Designing a nanobody against a Pasteurella STAS-like domain

A phenylalanine on a helix, flanked by charged side chains, marks this site on a STAS-like domain-containing protein from Pasteurella. All structures and effects on binding here are computed, not measured.

Target: METVKILEILGDSPMARSQAKTIAKILPHQGNIQVDFKDVQIVGQGFADQLFRVFKNEHPNVNLIPINMSEDVEFMVRHVGGI

Starting nanobody: QVQLVESGGGLVQAGGSLRLSCAASGNIGSKYIMGWYRQTPGSQRELVATILSRGYPGAGNTNYVDSVKGRFTISGDNAKNTVYLQMSSLKPEDTAVYYCNLFLRPRGTREYYDYWGQGTQVTVSS

Computed backbone of the complex, before any changes:
């Protein structure tokens, strides 16, 4: 199982869709993938939508598993239908 | 009890403008997302625009579907718990029922709520 650490790649507050596209370029296009939000304070609506809705729709065999979410990150991911 | 009151829909010619309003009643706190979705018969409801309340880090952050970027602007008035959608350069394909949405988690809970307005018809004639 592959793990992507958001803080290390994008910092503590990724807001833009382009940052989610950066993550998507390095993800496998199938299988279970942990997305680690440790020490991430917030994500933007565009970021969350691109990663958890758009990318997942484009690659239906991917299962993104967000972990270590703050309350504010979890709120956003749930809003876009990611969990 | 939360209720959403929508206004501003109607009939307009292509190239025209409309402004939708949606006011949330009741105590919704300071942390929420409000926005607009639209739906045509036989299709799923689609996102149009959403805006993050000022109680969050990154307050005022917006999200738009690509087909409305540059033409529609969402804005909020947190003092009135109201969201506005300024719709410009309207096209016949913008014809739909527009629904106001409020997404929130009440303080001290792990429960998430979606509230929906009754919808307002927007019709764009060619």

Numbering runs sequentially along each chain. That phenylalanine is target F75, and the nanobody meets it with all three binding loops, CDR1 to CDR3. Mutations are always in the nanobody, and each candidate is compared with the baseline, the best design so far.

What do F103->P, R105->K and Y112->N do in CDR3?

Prediction: Affinity decreases sharply. All three original residues lie against target F75, and R105 also pairs with target E71. No reliable pose emerges, plausibly because two aromatic rings are lost at once.

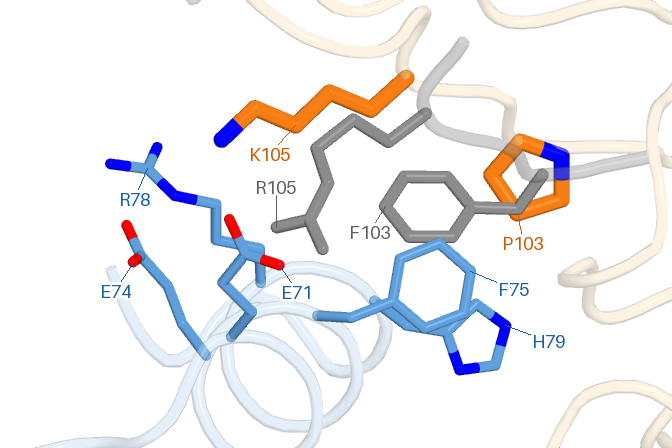
F103->P and R105->K overlaid on the earlier pose near target E71, F75 and R78, with old side chains gray, new ones orange and target residues blue. Throughout, dashed lines are the polar contacts of just the one model drawn; the discussion ignores those that don't recur across predictions.

How do I51->L in CDR2 and L104->S and Y112->F in CDR3 fare?

Prediction: They probably impair binding. Positions 51 and 104 still only graze the target, and F112 lies against target F75 and R78 as the tyrosine did. The contacts offer no explanation.

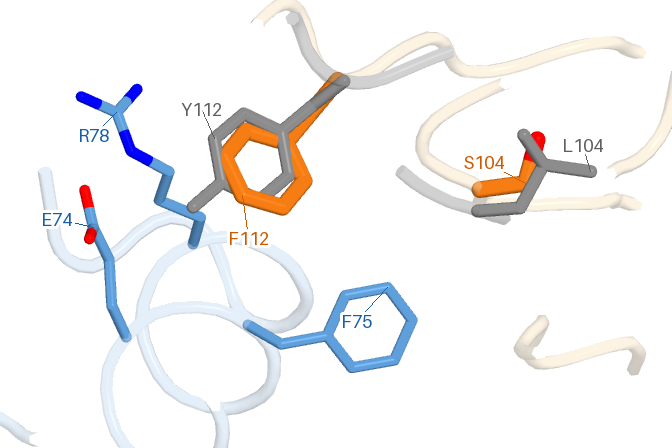
Y112->F and L104->S near target E74, F75 and R78.

What about K31->E in CDR1 with F103->Y?

Prediction: Affinity is lower. K31 forms a salt bridge with target D72, which glutamate would be expected to repel. Tyrosine also adds a hydroxyl to a closely packed ring. The new pose is uncertain, so either could be responsible.

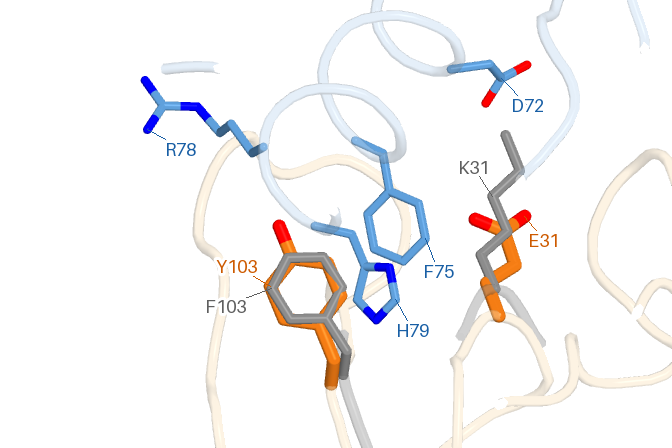
F103->Y and K31->E near target D72, F75, R78 and H79.

What follows from I33->W, G58->E and R110->Q, one in each loop?

Prediction: The calculation strongly disfavors them. No dependable pose results. I33 nestles against target F75, M76 and H79, where tryptophan may be too bulky. The other two positions start with only glancing contacts.

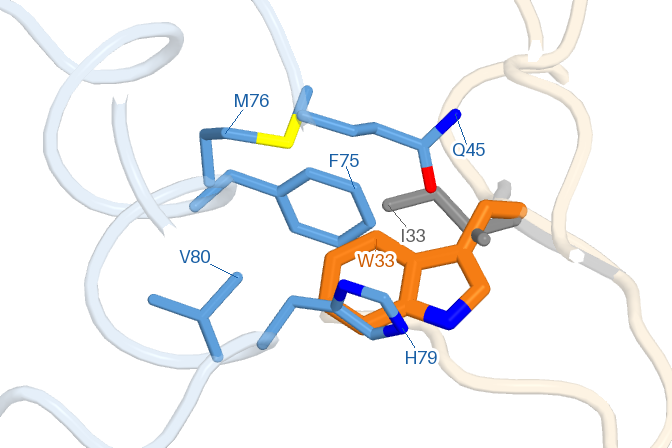
I33->W overlaid on the earlier pose near target F75, M76 and H79.

How does Y56->F in CDR2 combine with R107->V and Y112->F?

Prediction: Affinity increases greatly, making this the baseline. F56 keeps target F75 but leaves D72, while F112 keeps F75 and trades R78 for E71 and E74. Position 107 has no stable contact either way. Shedding hydroxyls may suit packing around F75, but Y112->F also appeared in a probable loss, so it cannot take the credit alone.

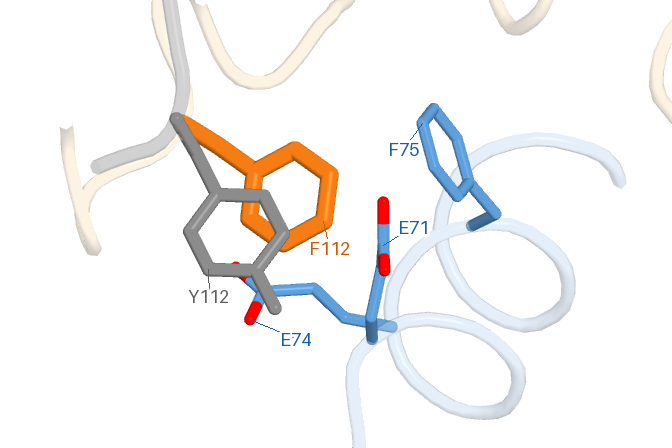
Y112->F near target E71, E74 and F75, with the old binder overlaid on the new pose.

What happens with F103->E and R105->K?

Prediction: Affinity is much lower. K105 preserves the salt bridge to target E71. E103 still touches target F75 and hydrogen-bonds to H79, but no longer packs against R78. The new bond may be poor compensation for putting a charge in place of a ring.

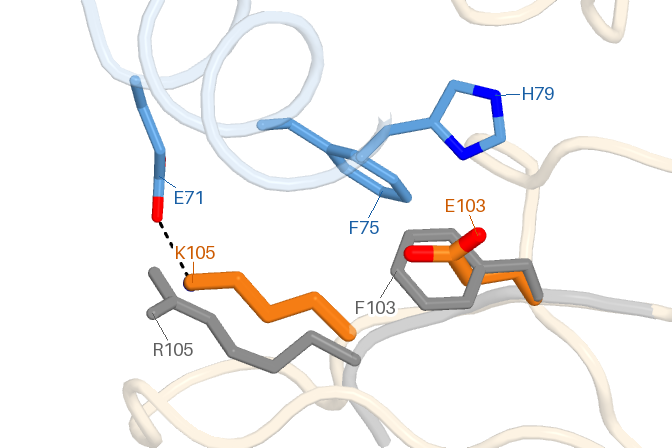
F103->E and R105->K near target E71, F75 and H79, with the old binder overlaid on the new pose.

How do T50->V and L52->Q in CDR2 compare?

Prediction: They impair binding. T50 hydrogen-bonds to target H79 and its backbone, whereas valine, lacking a hydroxyl, only rests against H79 and Q45. Position 52 moves from target H79 to M76, and R105 loses its salt bridge. These lost polar bonds may explain the decline.

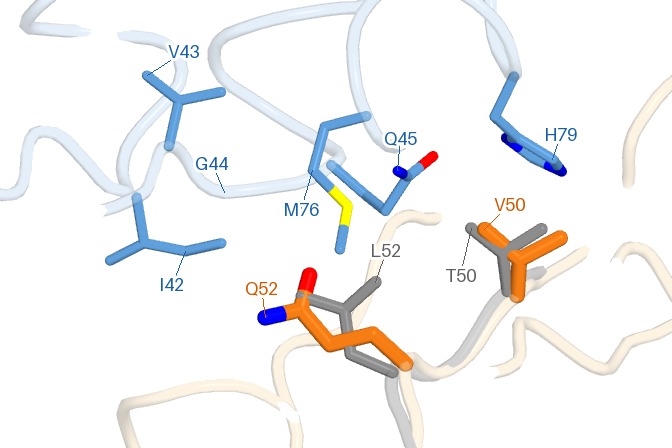
L52->Q and T50->V near target Q45, M76 and H79, with the old binder overlaid on the new pose.

What do I33->L, G58->F and Y113->K in CDR3 bring?

Prediction: Affinity falls steeply. I33 lies against target F75, R78 and H79, while neither G58 nor Y113 holds a lasting contact. With no reliable new pose, the contacts leave the cause open.

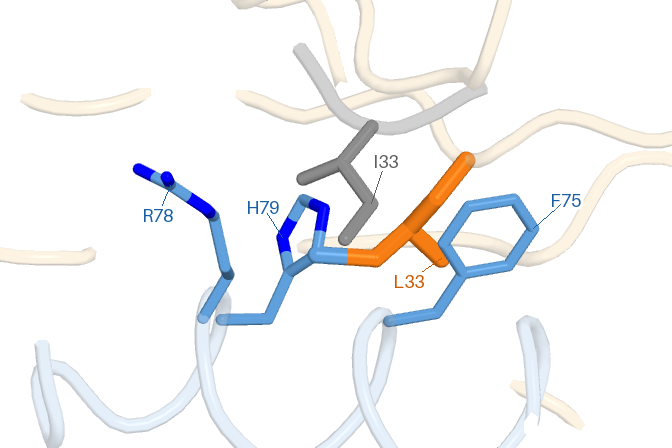
I33->L near target F75, R78 and H79.

What about N101->Y, F103->Q and F112->Y, all in CDR3?

Prediction: This candidate is heavily disfavored. Its pose is unresolved. In the baseline, N101 hydrogen-bonds to target R78 and both phenylalanines press on target F75. Crowding at 101 or added polarity around F75 could be the cost.

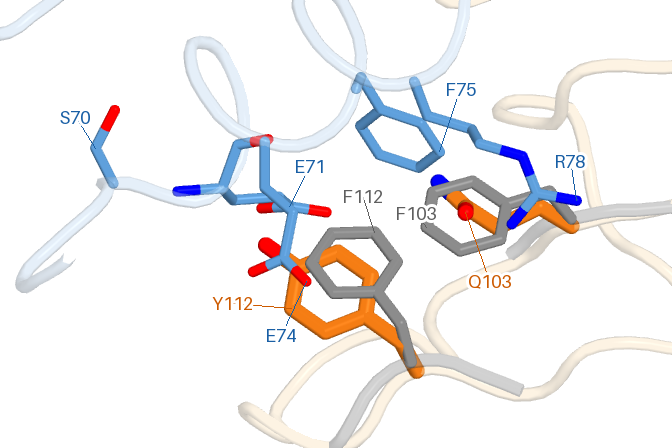
F112->Y and F103->Q overlaid on the earlier pose near target E71, E74, F75 and R78.

How do L52->I, F103->L and D114->E fare?

Prediction: They greatly impair binding. No trustworthy pose remains. L52 packs against target H79, F103 against F75 and R78, and D114 in CDR3 forms a salt bridge with R78. Each mutation keeps its chemical class, suggesting that shape or reach matters.

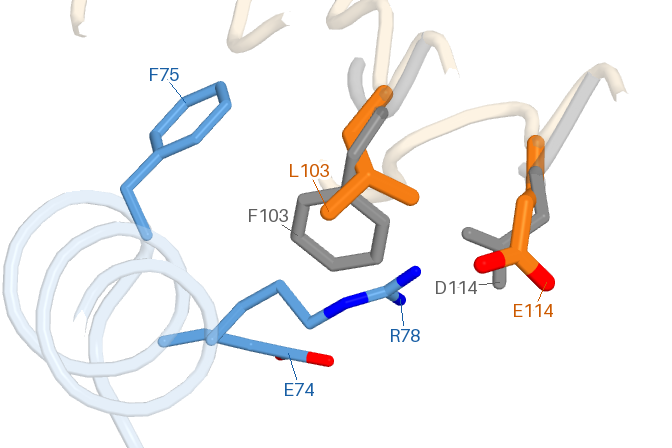
F103->L and D114->E overlaid on the earlier pose near target E74, F75 and R78.

What does pairing I33->L with N101->L do?

Prediction: Affinity is higher, and both mutations enter the baseline. L33 retains target F75, R78 and H79. L101 replaces a hydrogen bond to R78 with packing, plausibly along arginine's hydrocarbon stretch, and K31 gains a salt bridge to target E71. The earlier loss involving I33->L therefore may reflect its companions.

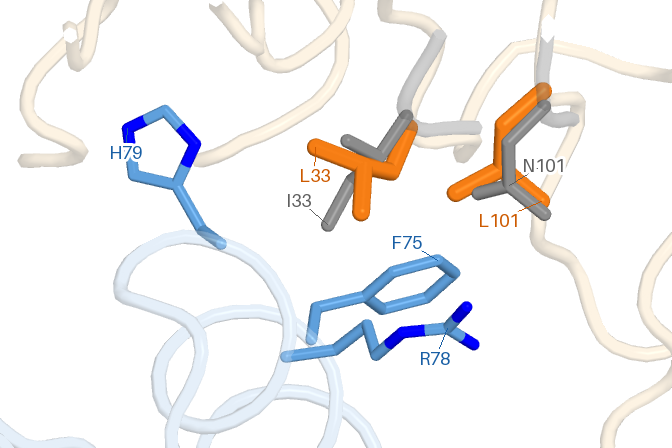
I33->L and N101->L near target F75, R78 and H79.

What happens with L52->M and P57->V in CDR2?

Prediction: Affinity drops substantially. M52 leaves target H79 for I42, Q45 and M76, and V57 settles against I42, which proline only brushed. The nanobody shifts, separating K31 from target E71 and F75, and L33 from R78. The new contacts apparently cannot replace that grip on the helix.

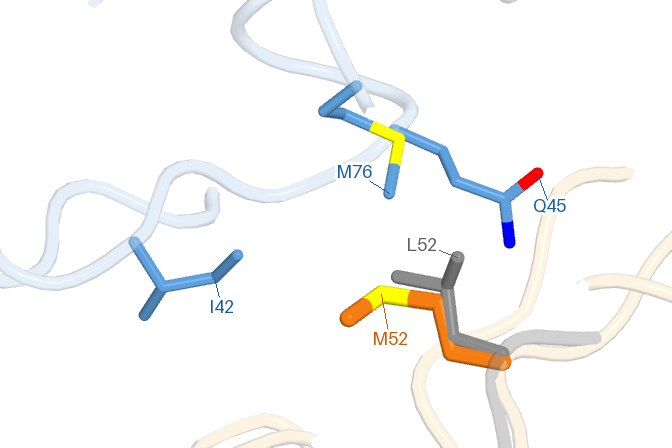
L52->M near target I42, Q45 and M76, with the old binder overlaid on the new pose.

How about L33->K, I51->F and F103->I?

Prediction: The calculation disfavors them by a wide margin. The pose is undetermined. Lysine would put positive charge beside target R78, and isoleucine removes the ring lying against target F75 and R78. I51 has only marginal contact to lose.

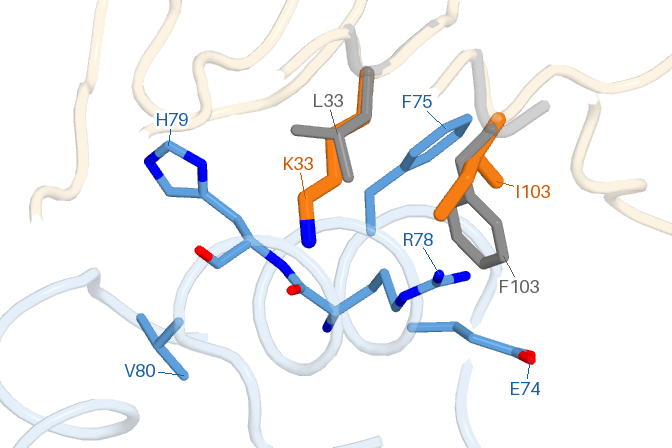
L33->K and F103->I overlaid on the earlier pose near target F75, R78 and H79.

What results from A59->Y in CDR2 with L101->H and R105->K?

Prediction: Affinity is far lower. The pose shifts: H101 leaves target R78 and only skims H79, while K105 loses target E71, as does K31. Position 59 still has no stable contact. Lysine at 105 held E71 in another candidate, so it may not be the sole cause.

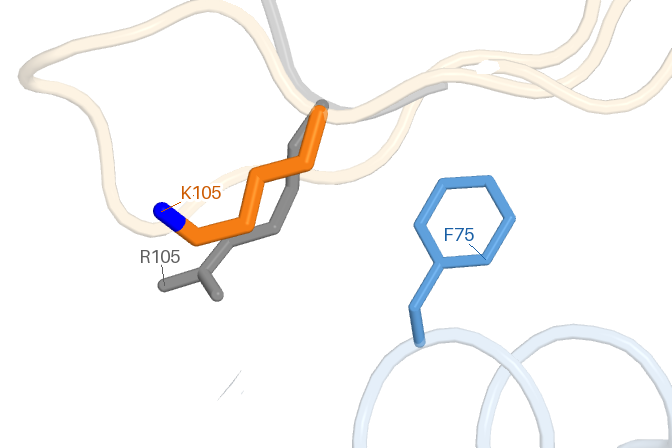
R105->K near target F75, with the old binder overlaid on the new pose.

What do F56->L, L104->I and F112->M do?

Prediction: They improve binding and join the baseline. L56 keeps target F75, M112 keeps E71, E74 and F75, and position 104 remains peripheral. Framework Y37 gains a hydrogen bond to target R78, and P57 meets D72. Flexible nonpolar side chains may let the nanobody settle more closely.

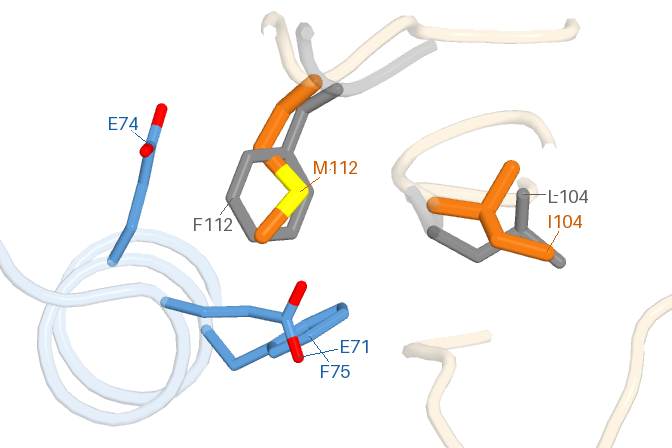
F112->M and L104->I near target E71, E74 and F75.

How do L56->Q, P57->W and F103->T compare?

Prediction: Affinity decreases. Q56 leaves target F75 for M76 and a hydrogen bond to the V43 backbone. W57 moves from target D72 to M15 and I42. T103 keeps only target R78, which Y37 and L101 both lose. Thinner coverage of F75 and R78 is a plausible cause.

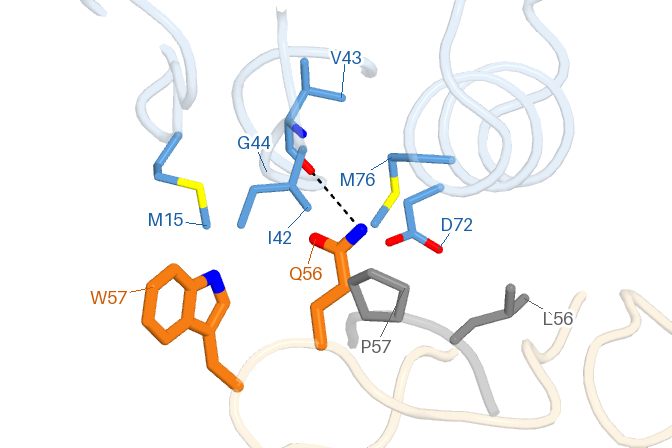
P57->W and L56->Q near target M15, I42, V43 and M76, with the old binder overlaid on the new pose.

The best design carries I33->L, Y56->L, N101->L, L104->I, R107->V and Y112->M. Its predicted affinity is far higher than the starting nanobody's, and its interface is modelled with confidence.

Final nanobody: QVQLVESGGGLVQAGGSLRLSCAASGNIGSKYLMGWYRQTPGSQRELVATILSRGLPGAGNTNYVDSVKGRFTISGDNAKNTVYLQMSSLKPEDTAVYYCLLFIRPVGTREMYDYWGQGTQVTVSS

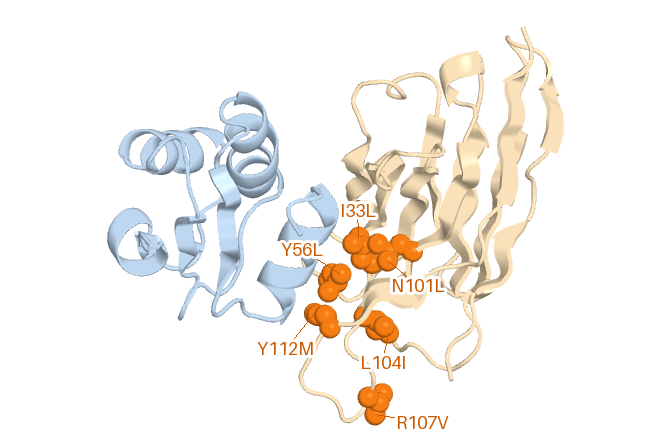
The final complex, with the target pale blue, the nanobody pale orange and changed side chains as orange spheres.

The predictions favor a nonpolar surround for target F75, supplied by nanobody L52, L56, F103 and M112. Positions 56 and 112 need not be aromatic. Every candidate replacing F103 is disfavored, though each carries other mutations too.

Target R78 is best served by leucines at nanobody 33 and 101, a hydrogen bond from Y37 and a salt bridge from D114. For target H79, the predictions favor the hydroxyl of nanobody T50, with L33 and L52 packed alongside. Target E71 and D72 suit the positive charges of nanobody K31 and R105, while framework D66 pairs with target R53 at the edge.

The calculations argue against like charges facing each other, great bulk at nanobody 33, polar replacements for F103, and CDR2 mutations that trade the hold on this helix for contacts around target I42.